The target was a cyanobacterial transposase of the IS200/IS605 family, or possibly one domain of it. Its site was a largely hydrophobic sheet surface with an exposed edge strand and basic loops nearby.

Target sequence: MKYSLNKGRSCVYKISLHLVFVTKYRKCAITPEMLEVMEECMGSICEGMECQLEEFNGEADHVHLLVDLSPKVAPSVLVNSLKSVSSRKMRQQFGKHLSQFYWGKPQFWSKAYCAVSTGGAPMRVVKRYIQNQDTPLAPPNHRFGRGMRG

Starting 65-residue minibinder: RRVSFAFAQEDADEPLGPAAAEAGAPVELEIPRRLDDDERAVLRLGLRTARRLGMDRVTVRARPQ

Folding the sequences together gives this model.
Amino acid sequence: MKYSLNKGRSCVYKISLHLVFVTKYRKCAITPEMLEVMEECMGSICEGMECQLEEFNGEADHVHLLVDLSPKVAPSVLVNSLKSVSSRKMRQQFGKHLSQFYWGKPQFWSKAYCAVSTGGAPMRVVKRYIQNQDTPLAPPNHRFGRGMRG
Amino acid sequence: RRVSFAFAQEDADEPLGPAAAEAGAPVELEIPRRLDDDERAVLRLGLRTARRLGMDRVTVRARPQ
């Protein structure tokens, strides 16, 4: 199934958006169970905005998302929904756990976030450039909750 | 090809230091002189992601006072 609005040609450009959120005060509050619920929550938010959550990884104090972004959606609007809705979900379902970190205040995510996007170009070119860097590549991110995490 | 990097605040009237560069091109990122621990963590993790995606020649400078 394909739906395209507002394209000037008969093709659709995908925008890959990498998002980084950290917990307020960098509290190590995120558990593996929370990550499972959070991934489902954030996936639903993305779908409701015509986006797609492609990857979700997390550790005790941060998460990384890879989102296929609809060209009609501003990244800041998506981020606002992702952070606000997931924060409420975490506080509703894991409120007792979170009270030891935030004393019942309506806090979870830091206001700061990072967004890195690529678009309009084949990923092959990006991969080739990374292989030619002067400095070693950072280790790839792995899903939280597996024993092979570095 | 383009890699875009944004370091932002959710509720700020003005975002913190967005930057964009073509992959492989040198880029200067201007950031506030003072960052709290949360902001430094976001920046570090975000720059690591940007580097893997081809933005690997980033110079970070503190914003003038």

The binder's first strand paired with the target's edge strand through backbone hydrogen bonds to Tyr113, Ala115 and Ser117. Its helix lay across the sheet, from target Tyr25 and Arg26 at one end to His18 and Thr118 at the other. All structures and binding effects here came from computation, not experiment. Each mutant was built on, and compared with, the best design so far, called the incumbent.

## Mutant 1

E39F/L45F sharply reduced predicted binding. In the binder helix, Glu39 had grazed target Ala112, while Leu45 had packed against target Val20 and His62. The mutant had no reliable pose. Two rigid aromatic rings may have been too bulky for the helix to settle on the sheet.

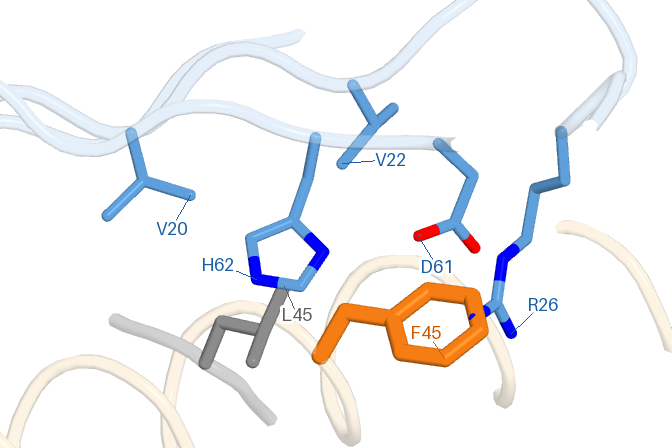
L45F on the incumbent's pose near target Val20 and His62, with the old side chain gray, the new one orange and target residues blue. Each close-up shows one of several predicted models, with close polar atoms joined by dashes; only those that persist from model to model count as bonds in the text.

## Mutant 2

With D38I/R48I/D56V, the modelled interaction got much weaker. Binder Asp38 had hydrogen-bonded to target Ser110 and the backbone of Tyr25 and Arg26, whereas binder Arg48 and Asp56 had no lasting contact. Isoleucine's side chain cannot make such bonds, which may explain why no dependable pose emerged.

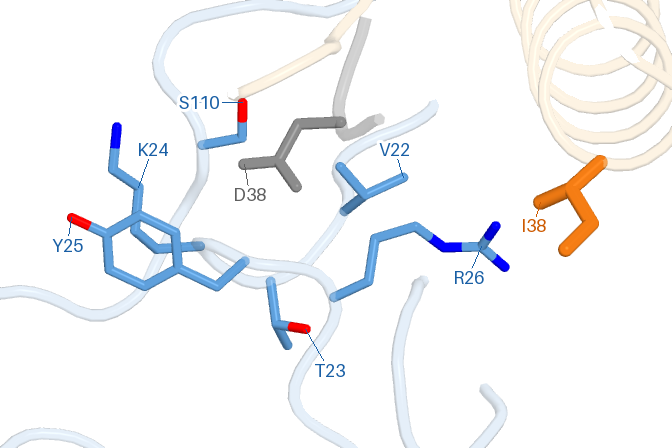
D38I on the incumbent's pose, beside target Tyr25, Arg26 and Ser110.

## Mutant 3

G24D/R51D caused a large drop in predicted binding. Neither binder residue, loop Gly24 or helical Arg51, had touched the target consistently, yet the mutant could not be placed with confidence. The contacts did not explain this result.

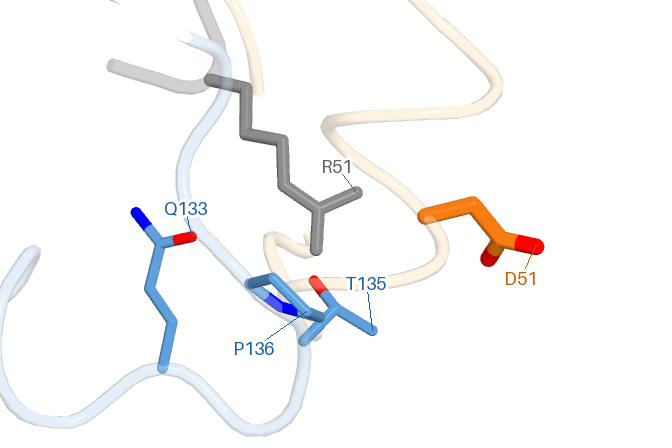
R51D on the incumbent's pose, with target Gln133, Thr135 and Pro136.

## Mutant 4

A6T/D11S/V42I left predicted binding essentially unchanged. Binder Thr6 kept the backbone bond to target Ala115, and binder Ile42 covered the same patch as valine: target Val22, Ala112, Tyr113 and Cys114. Serine gave up binder Asp11's salt bridge to target Lys111, while a shift in pose brought binder Val3 onto target Thr118. That bridge therefore seemed dispensable here.

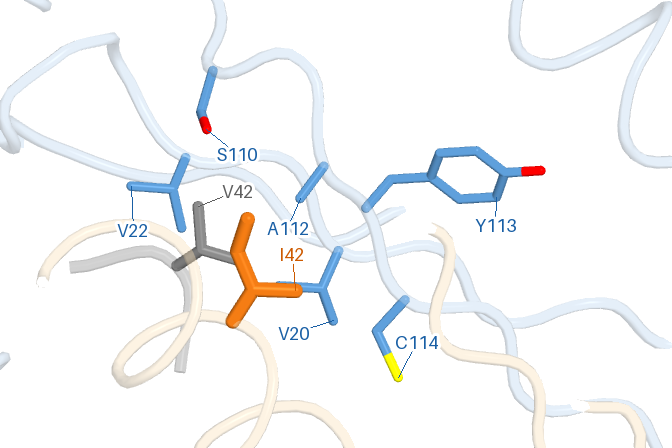
V42I among target Val22, Ala112, Tyr113 and Cys114.

## Mutant 5

For G46S/L53M, predicted binding fell steeply. In the binder helix, Gly46 had lain just against target Val20, Cys114 and Val116, and Leu53 had packed on target His18, Val116 and Thr118. No trustworthy pose remained. Even serine might crowd a spot where the helix ran so close to the sheet, though the methionine could also have contributed.

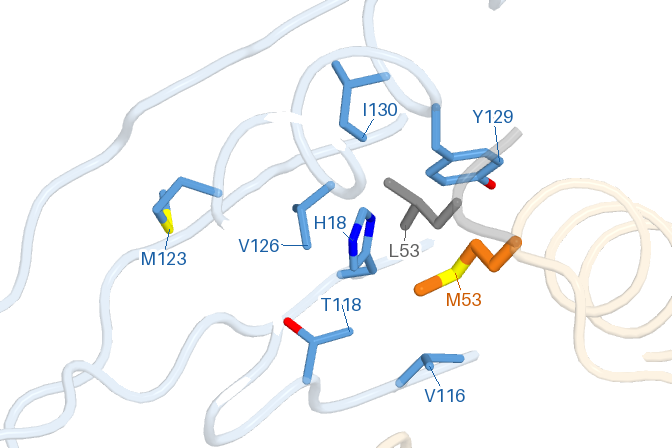
L53M with target His18, Val116 and Thr118.

## Mutant 6

S4A/R44E/L45I made the modelled interaction weaker. Binder Ala4 retained the backbone bond to target Ser117, and binder Ile45 still met target Val20 and His62. Glutamate removed the like-charge pairing of binder Arg44 with target Arg26 but formed no salt bridge. As the pose shifted, binder Glu39 and Ala41 gained packing and binder Glu10 left target Lys111. Beta-branched isoleucine may have suited the helix less than leucine, but the contacts gave no clear cause.

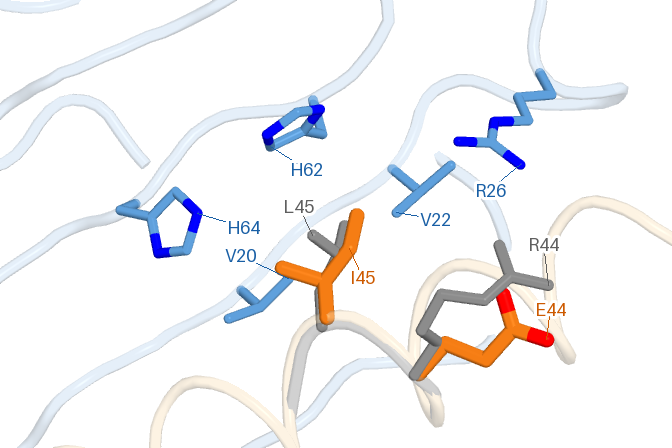
L45I and R44E near target Val20, Arg26 and His62.

## Mutant 7

R1V/G46I greatly reduced predicted binding. The binder's terminal Arg1 had no stable contact, so the likelier cause was isoleucine pushing into the narrow space between binder Gly46 and the target sheet. As with serine there, no convincing pose was found, although neither substitution was tested alone.

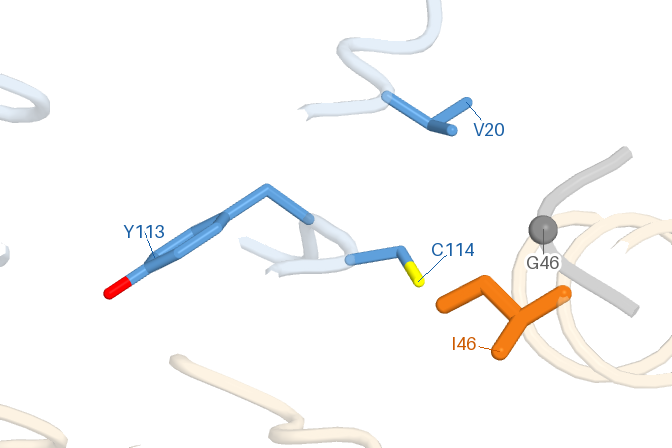
G46I facing target Val20, Tyr113 and Cys114.

## Mutant 8

The modelled interaction got weaker with A6W/G24S/D56N. The binder adopted a different pose, in which its Trp6 packed on target Leu17, Pro75, Ala115 and Ile130 but lacked alanine's backbone bond to Ala115. Binder positions 24 and 56 stayed out of contact. The large ring apparently found a hydrophobic patch at the expense of strand pairing.

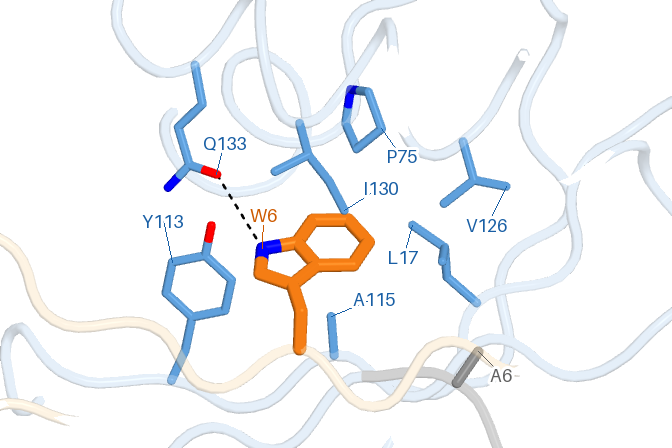
A6W with target Leu17, Pro75, Ala115 and Ile130, the old binder overlaid on the new pose.

## Mutant 9

A8V/T49V improved predicted binding, and this mutant became the incumbent. Binder Val8 kept both the backbone bond and the packing with target Tyr113, and binder Val49 sat on target His18 and Val116 as threonine had. The pose shifted, bringing binder Ala41 onto target Val22. Valine favors strands, and at position 49 it replaced a hydroxyl with a methyl beside a hydrophobic neighbor, so either edit could have helped.

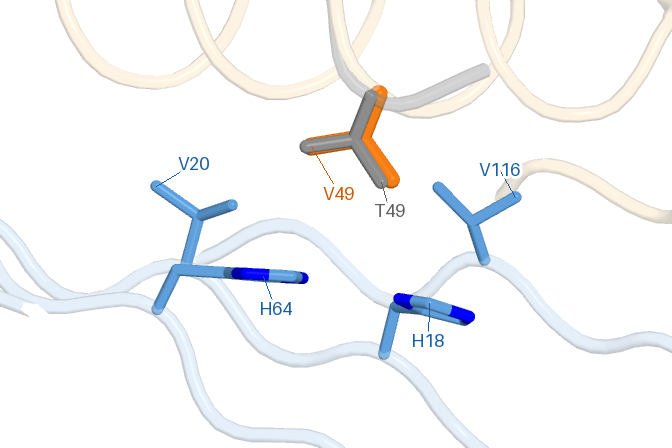
T49V beside target His18 and Val116, the old binder overlaid on the new pose.

## Mutant 10

A19V/V42A/D56T made the modelled interaction stronger, and all three edits were carried forward. Binder Ala42 touched only target Val22, giving up valine's packing on Ala112, Tyr113 and Cys114. In the shifted pose, binder Glu10 gained a backbone bond to target Lys111, and binder Asp38 packed on target Lys24 and Arg26 while losing its bond to the Arg26 backbone. Alanine may have let the helix reseat, but binder Val19 and Thr56, both out of contact, could have acted through the fold.

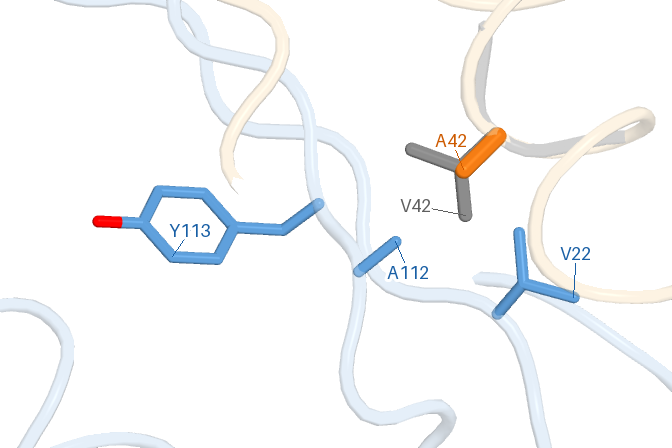
V42A near target Val22, Ala112 and Tyr113, the old binder overlaid on the new pose.

## Mutant 11

Predicted binding was much reduced by R2M/E10D/A42M. Binder Met2 only skimmed the target, as arginine had. Binder Glu10 had formed a salt bridge with target Lys83, a backbone bond with Lys111 and packing with Lys111 and Tyr113; the shorter aspartate kept only the Lys111 packing. Binder Met42 spread over target residues 20–22 and 112–114, while binder Glu39 and Ala41 lost their packing. Lost reach in the loop and excess bulk under the helix were both plausible causes.

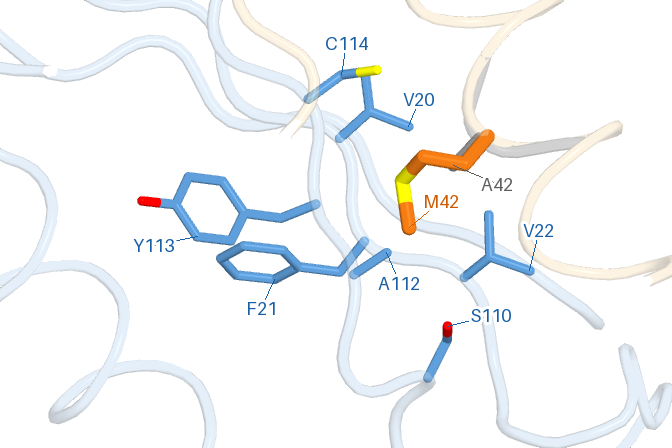
A42M among target Val20, Phe21, Val22 and Cys114, the old binder overlaid on the new pose.

## Mutant 12

V8Y/A23D/R48D left the modelled interaction far weaker. Binder Tyr8 preserved valine's contacts with target Tyr113, and neither aspartate engaged the target. The pose shifted, however, and binder Glu10 lost its bonds to target Lys83 and Lys111, despite gains at binder Asp38 and Ala42. The bulky tyrosine may have displaced the neighboring loop.

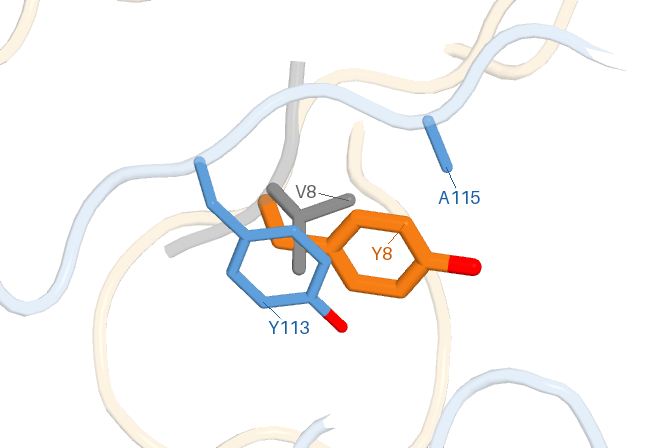
V8Y next to target Tyr113 and Ala115.

## Mutant 13

Q9H/P18Q/A62P improved predicted binding and replaced the incumbent. Binder His9 packed on target Lys111, which glutamine had only brushed, perhaps by laying its ring along the lysine chain. Binder Gln18 lightly touched target Met123 and Val125, and binder Pro62 stayed clear. With the shift in pose, binder Ala42 gained target Ala112 and binder Phe7 lost it, while binder Asp38 lost its packing on target Arg26 and its bond to Ser110. No single edit could be credited.

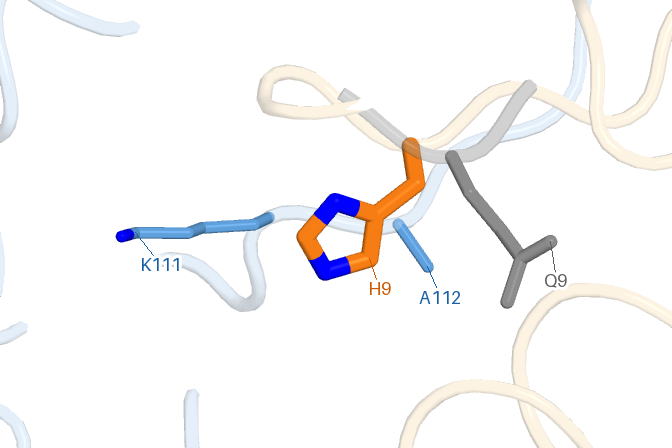
Q9H beside target Lys111 and Ala112, the old binder overlaid on the new pose.

## Mutant 14

R2E/V3M/A42V made no appreciable difference to predicted binding, so the incumbent stayed. Binder Glu2 lost arginine's backbone bond to target Gly119, but binder Met3 packed on target Thr118 and binder Ser4 gained a hydrogen bond to target Ser117. Binder Val42 added target Val22 and Cys114 as binder Glu39 left target Ala112. These trades may have balanced, and they cast doubt on alanine as the source of mutant 10's gain.

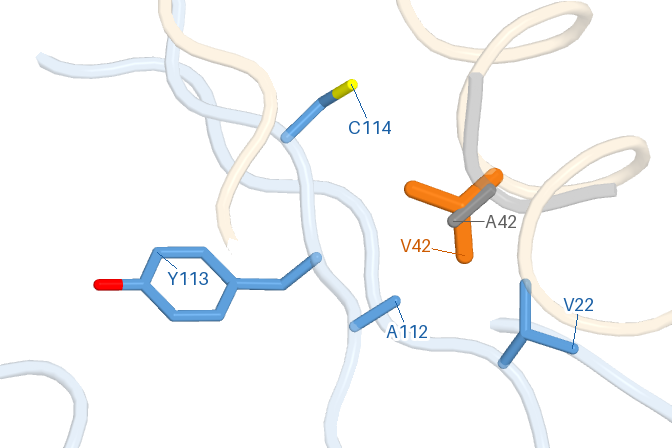
A42V against target Val22, Ala112, Tyr113 and Cys114.

## Mutant 15

With E10Y/D38V/L53Y, predicted binding dropped a long way. Binder Tyr10 merely grazed target Lys111, forfeiting glutamate's bonds and its packing. Binder Val38 packed on target Val22 and Tyr25 but lost aspartate's bond to the Tyr25 backbone. Binder Tyr53 kept leucine's packing and added a hydrogen bond to target His18, while binder Glu39 and Ala42 slipped off target Ala112. Removing both acidic anchors probably outweighed the new bond.

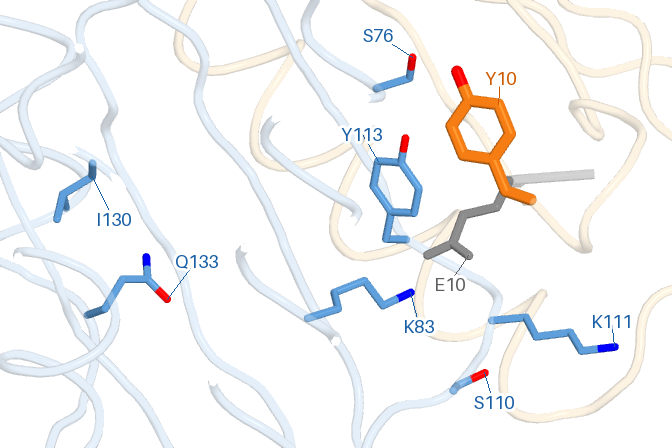
E10Y with target Lys83, Lys111 and Tyr113.

## Mutant 16

After D13N/A20I/R44K, the modelled interaction was about as strong as before, and the edits were not kept. The pose shifted, and binder positions 13 and 20 lost faint contacts with target Lys127 and Pro122, respectively. Binder Lys44 no longer sat near target Arg26, but easing that repulsion brought no evident benefit.

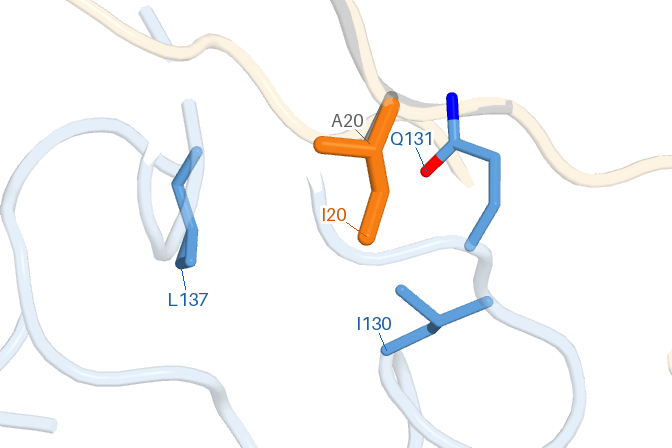
A20I with target Ile130, Gln131 and Leu137, the old binder overlaid on the new pose.

## Mutant 17

D13N/R48N left predicted binding effectively unchanged and was not retained. Binder Asn13 again lost the slight contact with target Lys127, and binder position 48 remained free of the target. Neither charge appeared necessary.

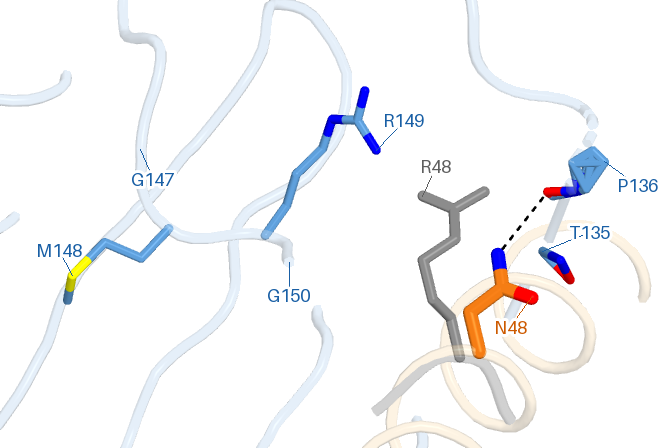
R48N with target Thr135, Pro136 and Arg149.

## What the predictions favored

The best design was mutant 13, which carried A8V/Q9H/P18Q/A19V/V42A/T49V/A62P together with D56T. Its predicted binding was far better than the starting design's, with a confidently modelled interface.

Final sequence: RRVSFAFVHEDADEPLGQVAAEAGAPVELEIPRRLDDDERAALRLGLRVARRLGMTRVTVRPRPQ

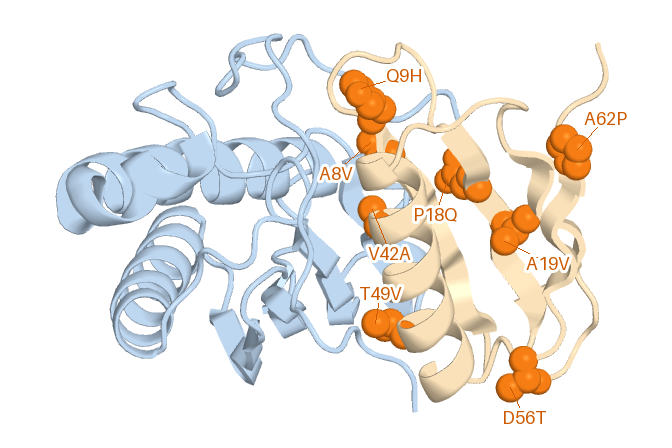
The final complex, with the target pale blue, the binder pale orange and side chains that differ from the start as orange spheres.

The predictions favored a binder strand paired with the target's edge through positions 4, 6 and 8, with Phe5 and Phe7 packing on target Cys114. Alanine or threonine suited binder position 6, and valine suited position 8. Two acidic binder residues appeared to anchor the interface: Glu10, long enough to reach target Lys83, and Asp38, bonded to the target Tyr25 backbone.

Along the binder helix, the favored face was compact and nonpolar: alanine or valine at 42 (isoleucine was also tolerated earlier), Leu45 on target Val20 and His62, glycine at 46, and Val49 and Leu53 on target His18 and Val116. Since edits always came in groups, each preference remained an inference. The predictions argued against any side chain at binder position 46, methionine at 42, aromatic rings at 6, 8 or 45, and replacing the acids at 10 and 38, even where a substitute made new contacts.